Substitutions in an antibody Fv against thioredoxin

The target is thioredoxin from Candidatus Schneideria nysicola: MNNVDNKIIYLNDKNFDKVVLQSDTACLVDFWADWCAPCKQISAILDEICKDFDKNLIIAKLNVSEYTSIANKYNIRSIPTLLLFRNGEVIANKTGSCSKEQLMTFLRTSI

The starting Fv, numbered sequentially along each chain: VH: QVQLLESGAELARPGASVKLSCKASGYTISDYDMQWVRQRPGQGLEWIGAIDPLLGTTRYSQKFKGKATLTADTSSSTASMQLSSLASEDSAVYYCARIGYRDDYWGQGTSVTVSS VL: DIQMTQSPSSLSASLGGKVTITCKANQDIRGNVAWYQHKPGKGPRLLIYYASRLQSGISSRFSGSGSGRDYSFSISNLEPEDAATYYCLQLKTIYLTFGGGTKLEIK

Every structure described here, and every gain, loss or lack of change in affinity, is a computed estimate rather than a measurement.

1. What does light L91F do to the starting design, which is the first parent? Predicted affinity falls sharply. In the parent, this CDR-L3 leucine rests against target W35, but the mutant cannot be placed reliably on the target. Phenylalanine is also hydrophobic, so the likely difficulty is fitting a larger, rigid ring beside the tryptophan.

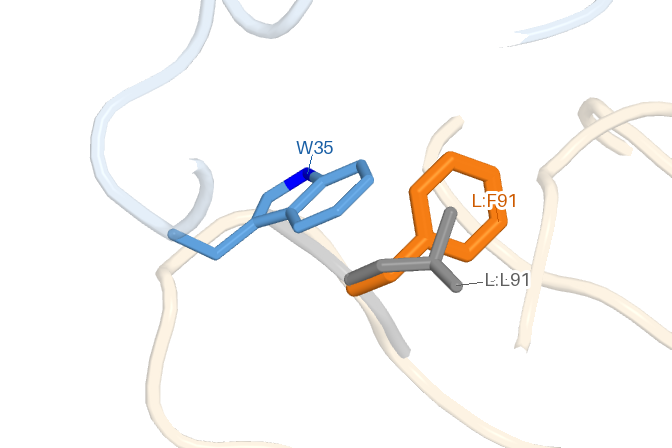
Light L91F overlaid on the parent's pose near target W35, with the old side chain gray, the new one orange and target residues blue. Only one of the repeated predictions is pictured each time, with dashes for its possible hydrogen bonds; the description keeps to bonds found in a majority of the models.

2. How does heavy Y32F + light R30S + N32L + L91I compare with the parent? It is predicted to destabilize the complex greatly, and its binding mode is uncertain. Heavy Y32 in CDR-H1 lay against target S78, I79, P80 and G96. Light R30 formed a salt bridge with target E66, light N32 grazed target S65, and light L91 met target W35. Serine cannot keep the salt bridge, but the loss cannot be assigned to any one substitution.

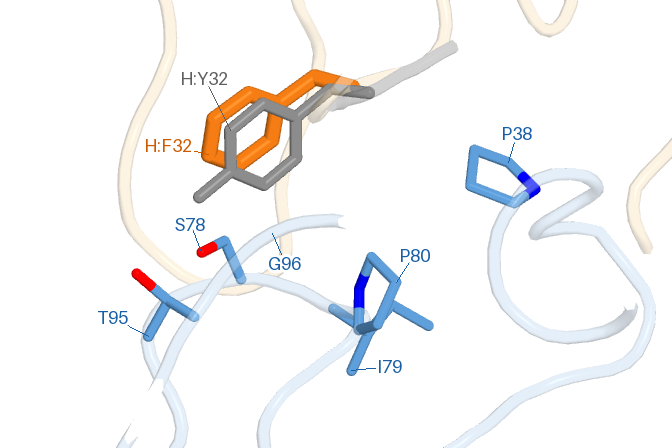
Heavy Y32F overlaid on the parent's pose, near target S78, I79, P80 and G96.

3. What happens with light N32E alone? Predicted affinity falls steeply, leaving no dependable model of the complex. The CDR-L1 asparagine only brushes target S65, which does little to explain so large an effect. One possibility is that the longer, negatively charged glutamate sits poorly near target E66.

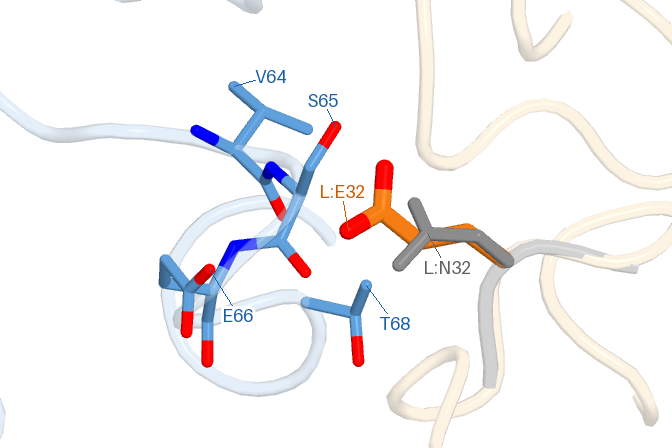
Light N32E overlaid on the parent's pose, near target S65 and E66.

4. What is the effect of heavy Y32A + light R53T + I94L + L96I? The mutant is predicted to destabilize the complex severely, and its contacts cannot be read with confidence. Alanine removes the heavy-chain ring that covered target S78 to P80 and G96, a plausible but untested cause. On the light chain, R53 had been at the fringe of target N72, I94 had packed against target W35, and L96 had no persistent contact.

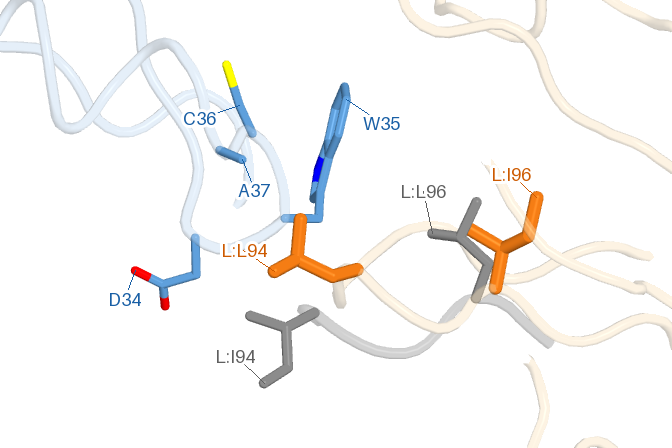
Light I94L + L96I beside target D34, W35, C36 and A37.

5. How does the complex respond to heavy L54G? Predicted affinity falls by a large margin, and no trustworthy pose emerges. This CDR-H2 leucine makes only glancing contact with target Q41 and S97, so lost packing is a weak explanation. Glycine may instead make the loop too flexible.

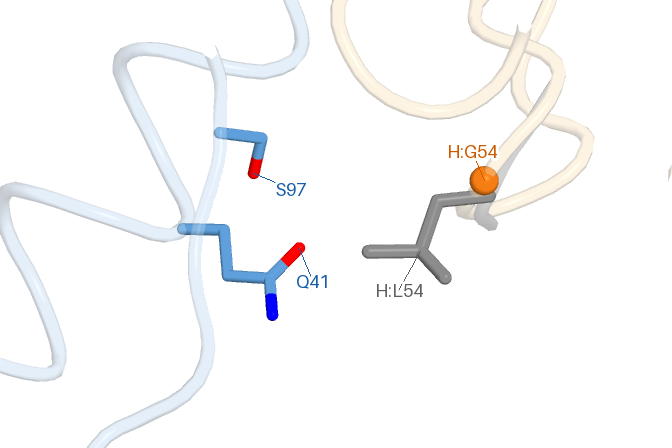
Heavy L54G near target Q41 and S97.

6. What follows from heavy D33W + L54T + R59L + light L91A? A large fall in predicted affinity follows, with the Fv's position unresolved. In the parent, heavy D33 sits against target P38, heavy L54 skims target Q41 and S97, and heavy R59 skims target W35 and A37. Light L91 also meets that tryptophan. Added bulk beside the proline or lost packing at the tryptophan could each contribute.

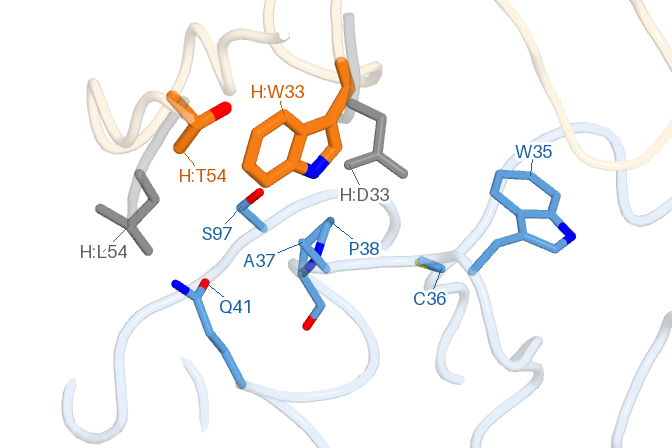
Heavy D33W + L54T near target A37, P38, Q41 and S97.

7. What does heavy L54W do? It is predicted to destabilize the complex strongly, again without a credible pose. Both removing and enlarging the leucine are therefore costly. Its neighbors, target Q41 and S97, are polar, and a broad aromatic ring may crowd them while offering little hydrogen bonding.

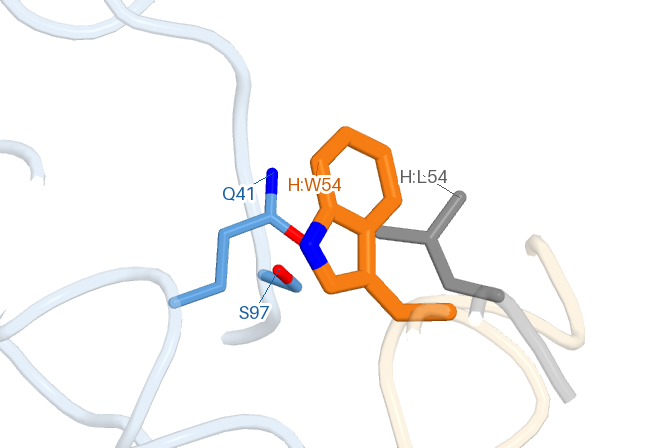
Heavy L54W overlaid on the parent's pose, near target Q41 and S97.

8. How does heavy D103G + light R30K fare? Predicted affinity falls far below the parent's, and the docking is uncertain. Heavy D103 in CDR-H3 held target R77 through packing, a salt bridge and a backbone hydrogen bond. Glycine removes the charge and may loosen that backbone. Lysine keeps the positive charge facing target E66, though with shorter reach. The two effects are not separated.

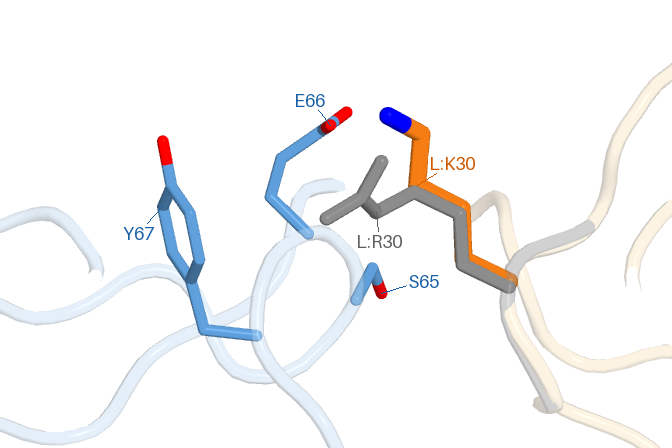
Light R30K overlaid on the parent's pose, near target S65, E66 and Y67.

9. What is the result of heavy Y32F + L54R + L55E + light K92R? Predicted affinity rises, and this mutant becomes the parent. Heavy R54 replaces a marginal contact with hydrogen bonds to target S97, including its backbone, and packs against target Q41 and C98. Heavy E55 hydrogen-bonds to target Q41 and light R92 forms a salt bridge with target D34, both from positions that had no lasting contact. Heavy F32 keeps most of the tyrosine's packing, trading target P80 for T95, and light R53 gains a hydrogen bond to target S69. Long polar side chains seem to suit these polar partners, although the credit belongs to the set.

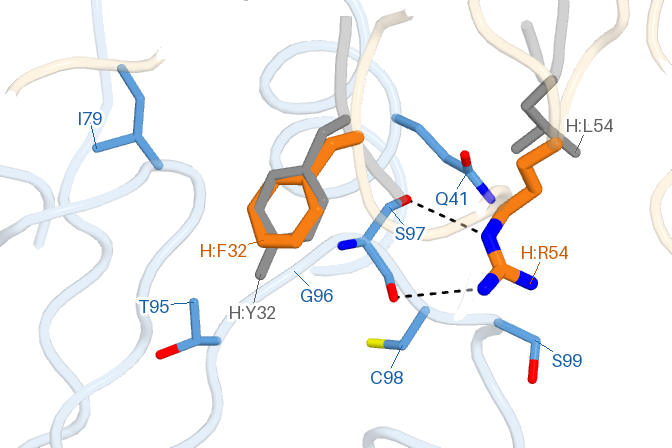
Heavy Y32F + L54R near target Q41, I79, T95, G96, S97 and C98.

10. What does light R53N do to this parent? It is predicted to stabilize the complex and is carried forward. The CDR-L2 arginine hydrogen-bonded to target T68 and S69, whereas asparagine only grazes target T68 and N72. Nearby, heavy Y101 gains packing against target N72, and light Y50 exchanges a hydrogen bond to the target S65 backbone for one to target W35. Heavy R102 loses its hydrogen bond to target N75. The shorter side chain may let its neighbors settle better, since its own contacts do not explain the gain.

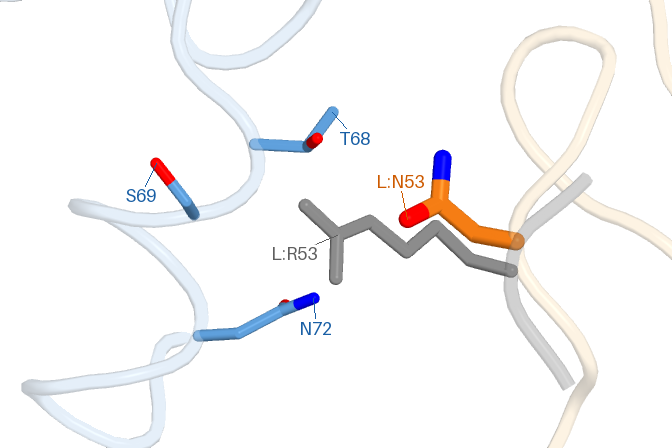
Light R53N near target T68, S69 and N72.

11. How does heavy D52Y + light I94L affect binding? Predicted affinity rises substantially, making this the new parent. Heavy D52 in CDR-H2 scarcely reached target A37, P38 and Q41. Tyrosine packs against these and S97, and hydrogen-bonds to Q41 and S97, so its ring and polar tip appear well matched to this mixed surface. Light L94 retains target W35 and adds A37 and K40. Elsewhere, heavy D31 gains a hydrogen bond to target S97, heavy R59 gains one to the target W35 backbone, and light Y49 packs against target N72, while heavy R54 loses its packing against target S97. Neither substitution is tested alone.

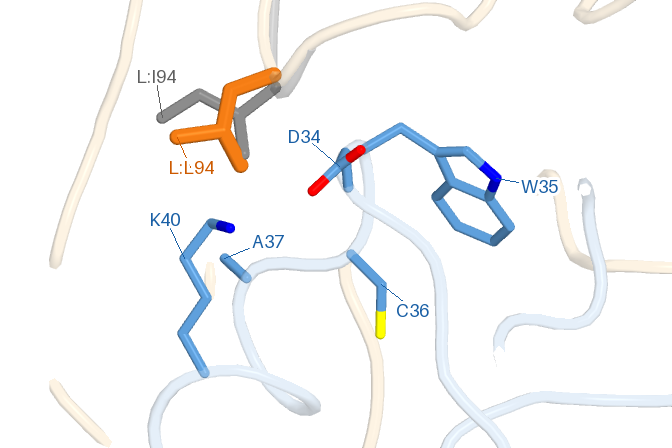
Light I94L near target W35, A37 and K40.

12. What comes of heavy R54F + light R30H + Y50K + L91D? The combination is predicted to destabilize the complex heavily and yields no reliable structure. Phenylalanine cannot reproduce the side-chain hydrogen bonding of heavy R54 at target S97, and mostly neutral histidine is a poor salt-bridge partner for target E66. Light Y50 had hydrogen-bonded to target W35 and covered target S65 and T68. Light D91 would put a charge where leucine met the tryptophan. Any of these could matter.

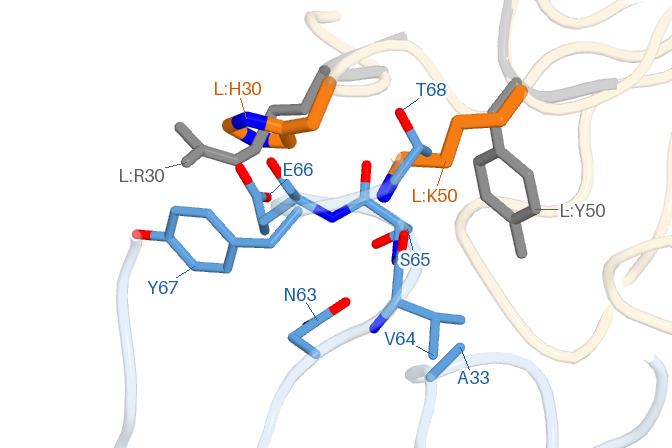
Light Y50K + R30H overlaid on the parent's pose, near target S65, E66 and T68.

13. Where does heavy D103R + light N53A stand against the parent? Predicted affinity falls. Heavy R103 keeps the packing and backbone hydrogen bond with target R77, but like charges now replace the salt bridge. Light A53 gives up the hydrogen bond that N53 makes to target N72 in the current parent. Light Y49 and heavy Y101 also lose packing against target N72, and Y101 loses its bond to the target T68 backbone while gaining contact with target I79. Both repulsion and the loosened N72 patch may contribute.

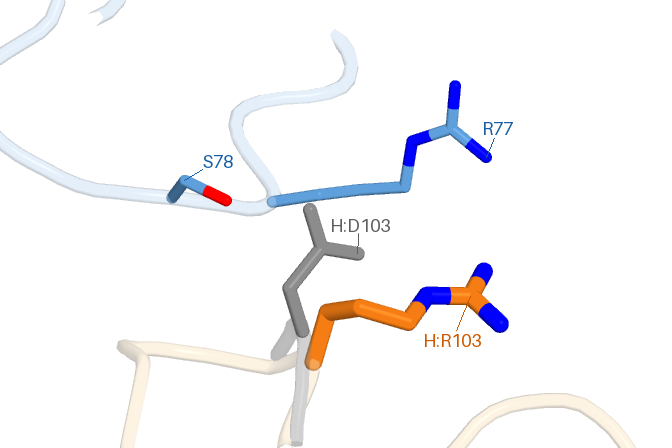
Heavy D103R beside target R77 and S78.

14. What does heavy R59K + R98Q + light R30S + Y49L do? Predicted affinity falls markedly, and the model no longer settles on a binding mode. Heavy R59 had hydrogen-bonded to the target W35 backbone, while heavy R98 only brushed target S78. Serine removes the salt bridge to target E66, and leucine cannot supply the hydrogen bond from framework residue light Y49 to target N72. The cost cannot be divided among them.

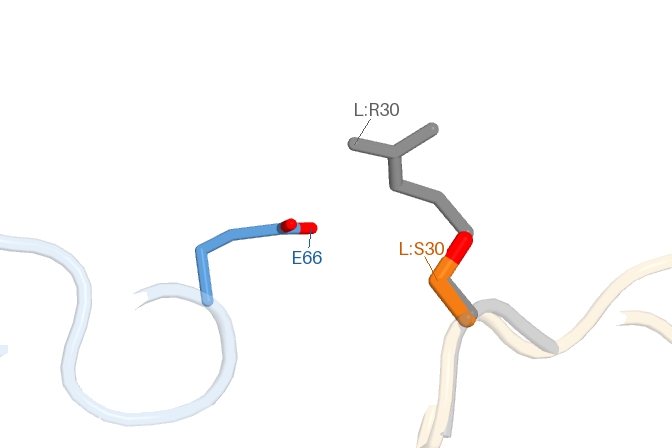
Light R30S overlaid on the parent's pose, near target E66.

15. How does light R30Y + N32D + Y49T + L94T compare? It is predicted to destabilize the complex to a large degree, with no convincing pose. Light N32, which now hydrogen-bonds to target S65, becomes acidic just as the positive partner of target E66 is removed. Threonines offer less surface than light Y49 presented to target N72, or light L94 to target W35, A37 and K40. Both charge and lost packing are plausible causes.

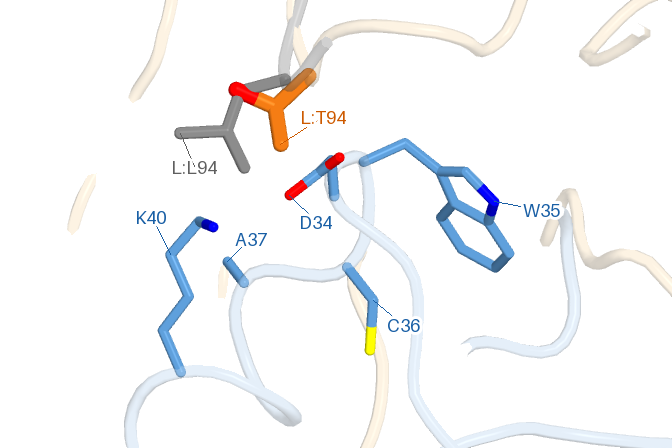
Light L94T overlaid on the parent's pose, near target W35, A37 and K40.

16. What happens with heavy Y52D + R54L + E55L + light L94I, which restores the starting residues at these positions? Predicted affinity falls sharply. Heavy D52 hardly reaches target P38 and S97. Heavy L54 and L55 still pack against target S97, C98 and Q41, but the hydrogen bonds from all three positions vanish. Contacts gained by heavy D31, heavy R59 and light Y49 in mutant 11 also go, while heavy F32 picks up target P80. Light I94 touches the same residues as leucine did, which suggests that CDR-H2 accounts for more of the loss.

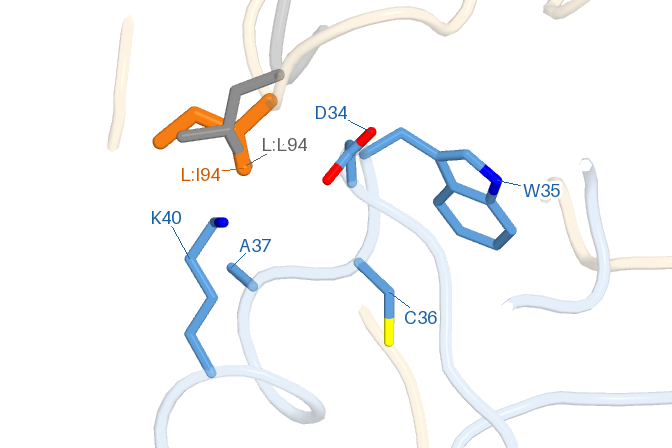
Light L94I near target W35, A37 and K40.

17. What is the effect of heavy G100D + light N53S? Predicted affinity is essentially unchanged, so the parent stays. Heavy G100 in CDR-H3 only skirted target W35 and R77, whereas aspartate packs against target W35 and S78 and hydrogen-bonds to the I79 backbone. Light S53 loses the hydrogen bond to target N72 and merely grazes T68. A gain and a loss may cancel, or both may be minor.

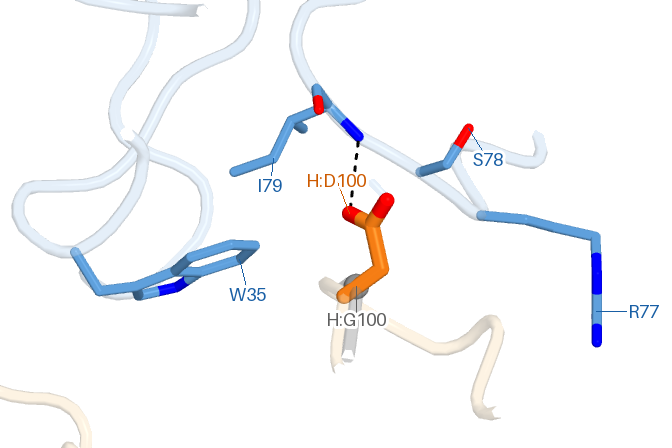
Heavy G100D near target W35, R77, S78 and I79.

18. How does heavy D33R change the complex? It is predicted to destabilize it greatly, and the mutant has no dependable placement. The CDR-H1 aspartate hydrogen-bonds to the backbone of target A37 and lies against P38. A short acceptor appears to suit this spot, whereas arginine is a long donor of opposite charge. The bulky tryptophan in mutant 6 is consistent with limited room.

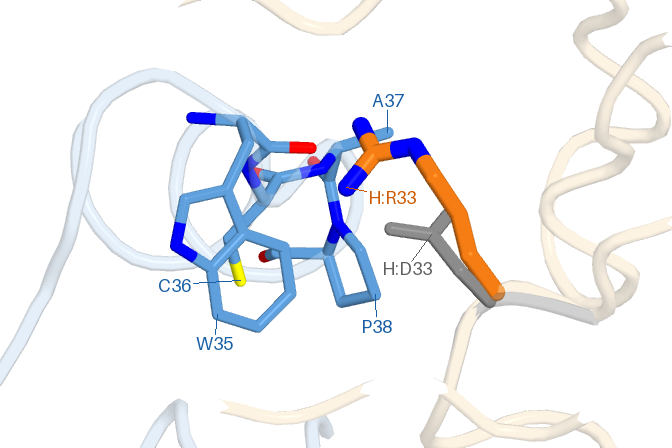
Heavy D33R overlaid on the parent's pose, near target W35, C36, A37 and P38.

The best design is mutant 11, with predicted affinity far above that of the start. It carries heavy Y32F + D52Y + L54R + L55E and light R53N + K92R + I94L.

Its sequence is: VH: QVQLLESGAELARPGASVKLSCKASGYTISDFDMQWVRQRPGQGLEWIGAIYPREGTTRYSQKFKGKATLTADTSSSTASMQLSSLASEDSAVYYCARIGYRDDYWGQGTSVTVSS VL: DIQMTQSPSSLSASLGGKVTITCKANQDIRGNVAWYQHKPGKGPRLLIYYASNLQSGISSRFSGSGSGRDYSFSISNLEPEDAATYYCLQLRTLYLTFGGGTKLEIK

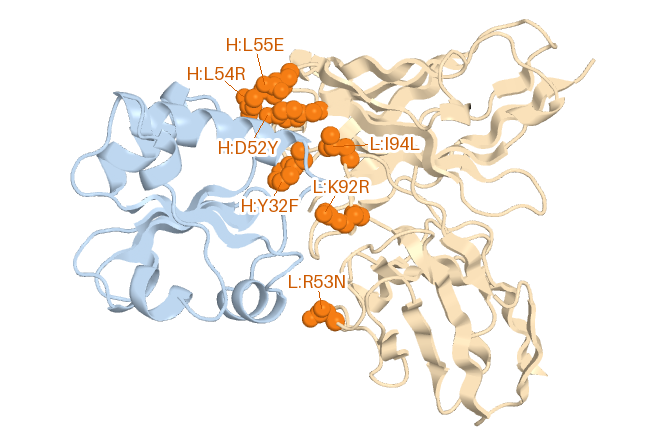
The whole final complex, with the target pale blue, the binder pale orange and the side chains that differ from the start as orange spheres.

The predictions favor a binder that surrounds target W35 and its neighbors with aliphatic side chains at light 91 and 94, tyrosine at light 50, arginine at heavy 59 and a short acceptor at heavy 33. At target Q41 and S97, they favor hydrogen bonding as well as packing, supplied by heavy Y52, R54 and E55 and supported by heavy D31. An aromatic ring at heavy 32 covers target S78, I79 and G96.

The favored designs pair heavy D103 with target R77, light R30 with target E66 and light R92 with target D34, while heavy R102 and D103 hydrogen-bond to the R77 backbone. Around target S65, T68 and N72, they use neutral polar residues: heavy Y101 and light Y49, with asparagines at light 32 and 53.

The clearest things to avoid, each predicted to be costly on its own, are phenylalanine at light 91, glutamate at light 32, arginine at heavy 33, and glycine or tryptophan at heavy 54. Replacing heavy D103 or light R30 also looks unfavorable, though that evidence comes only from combined substitutions.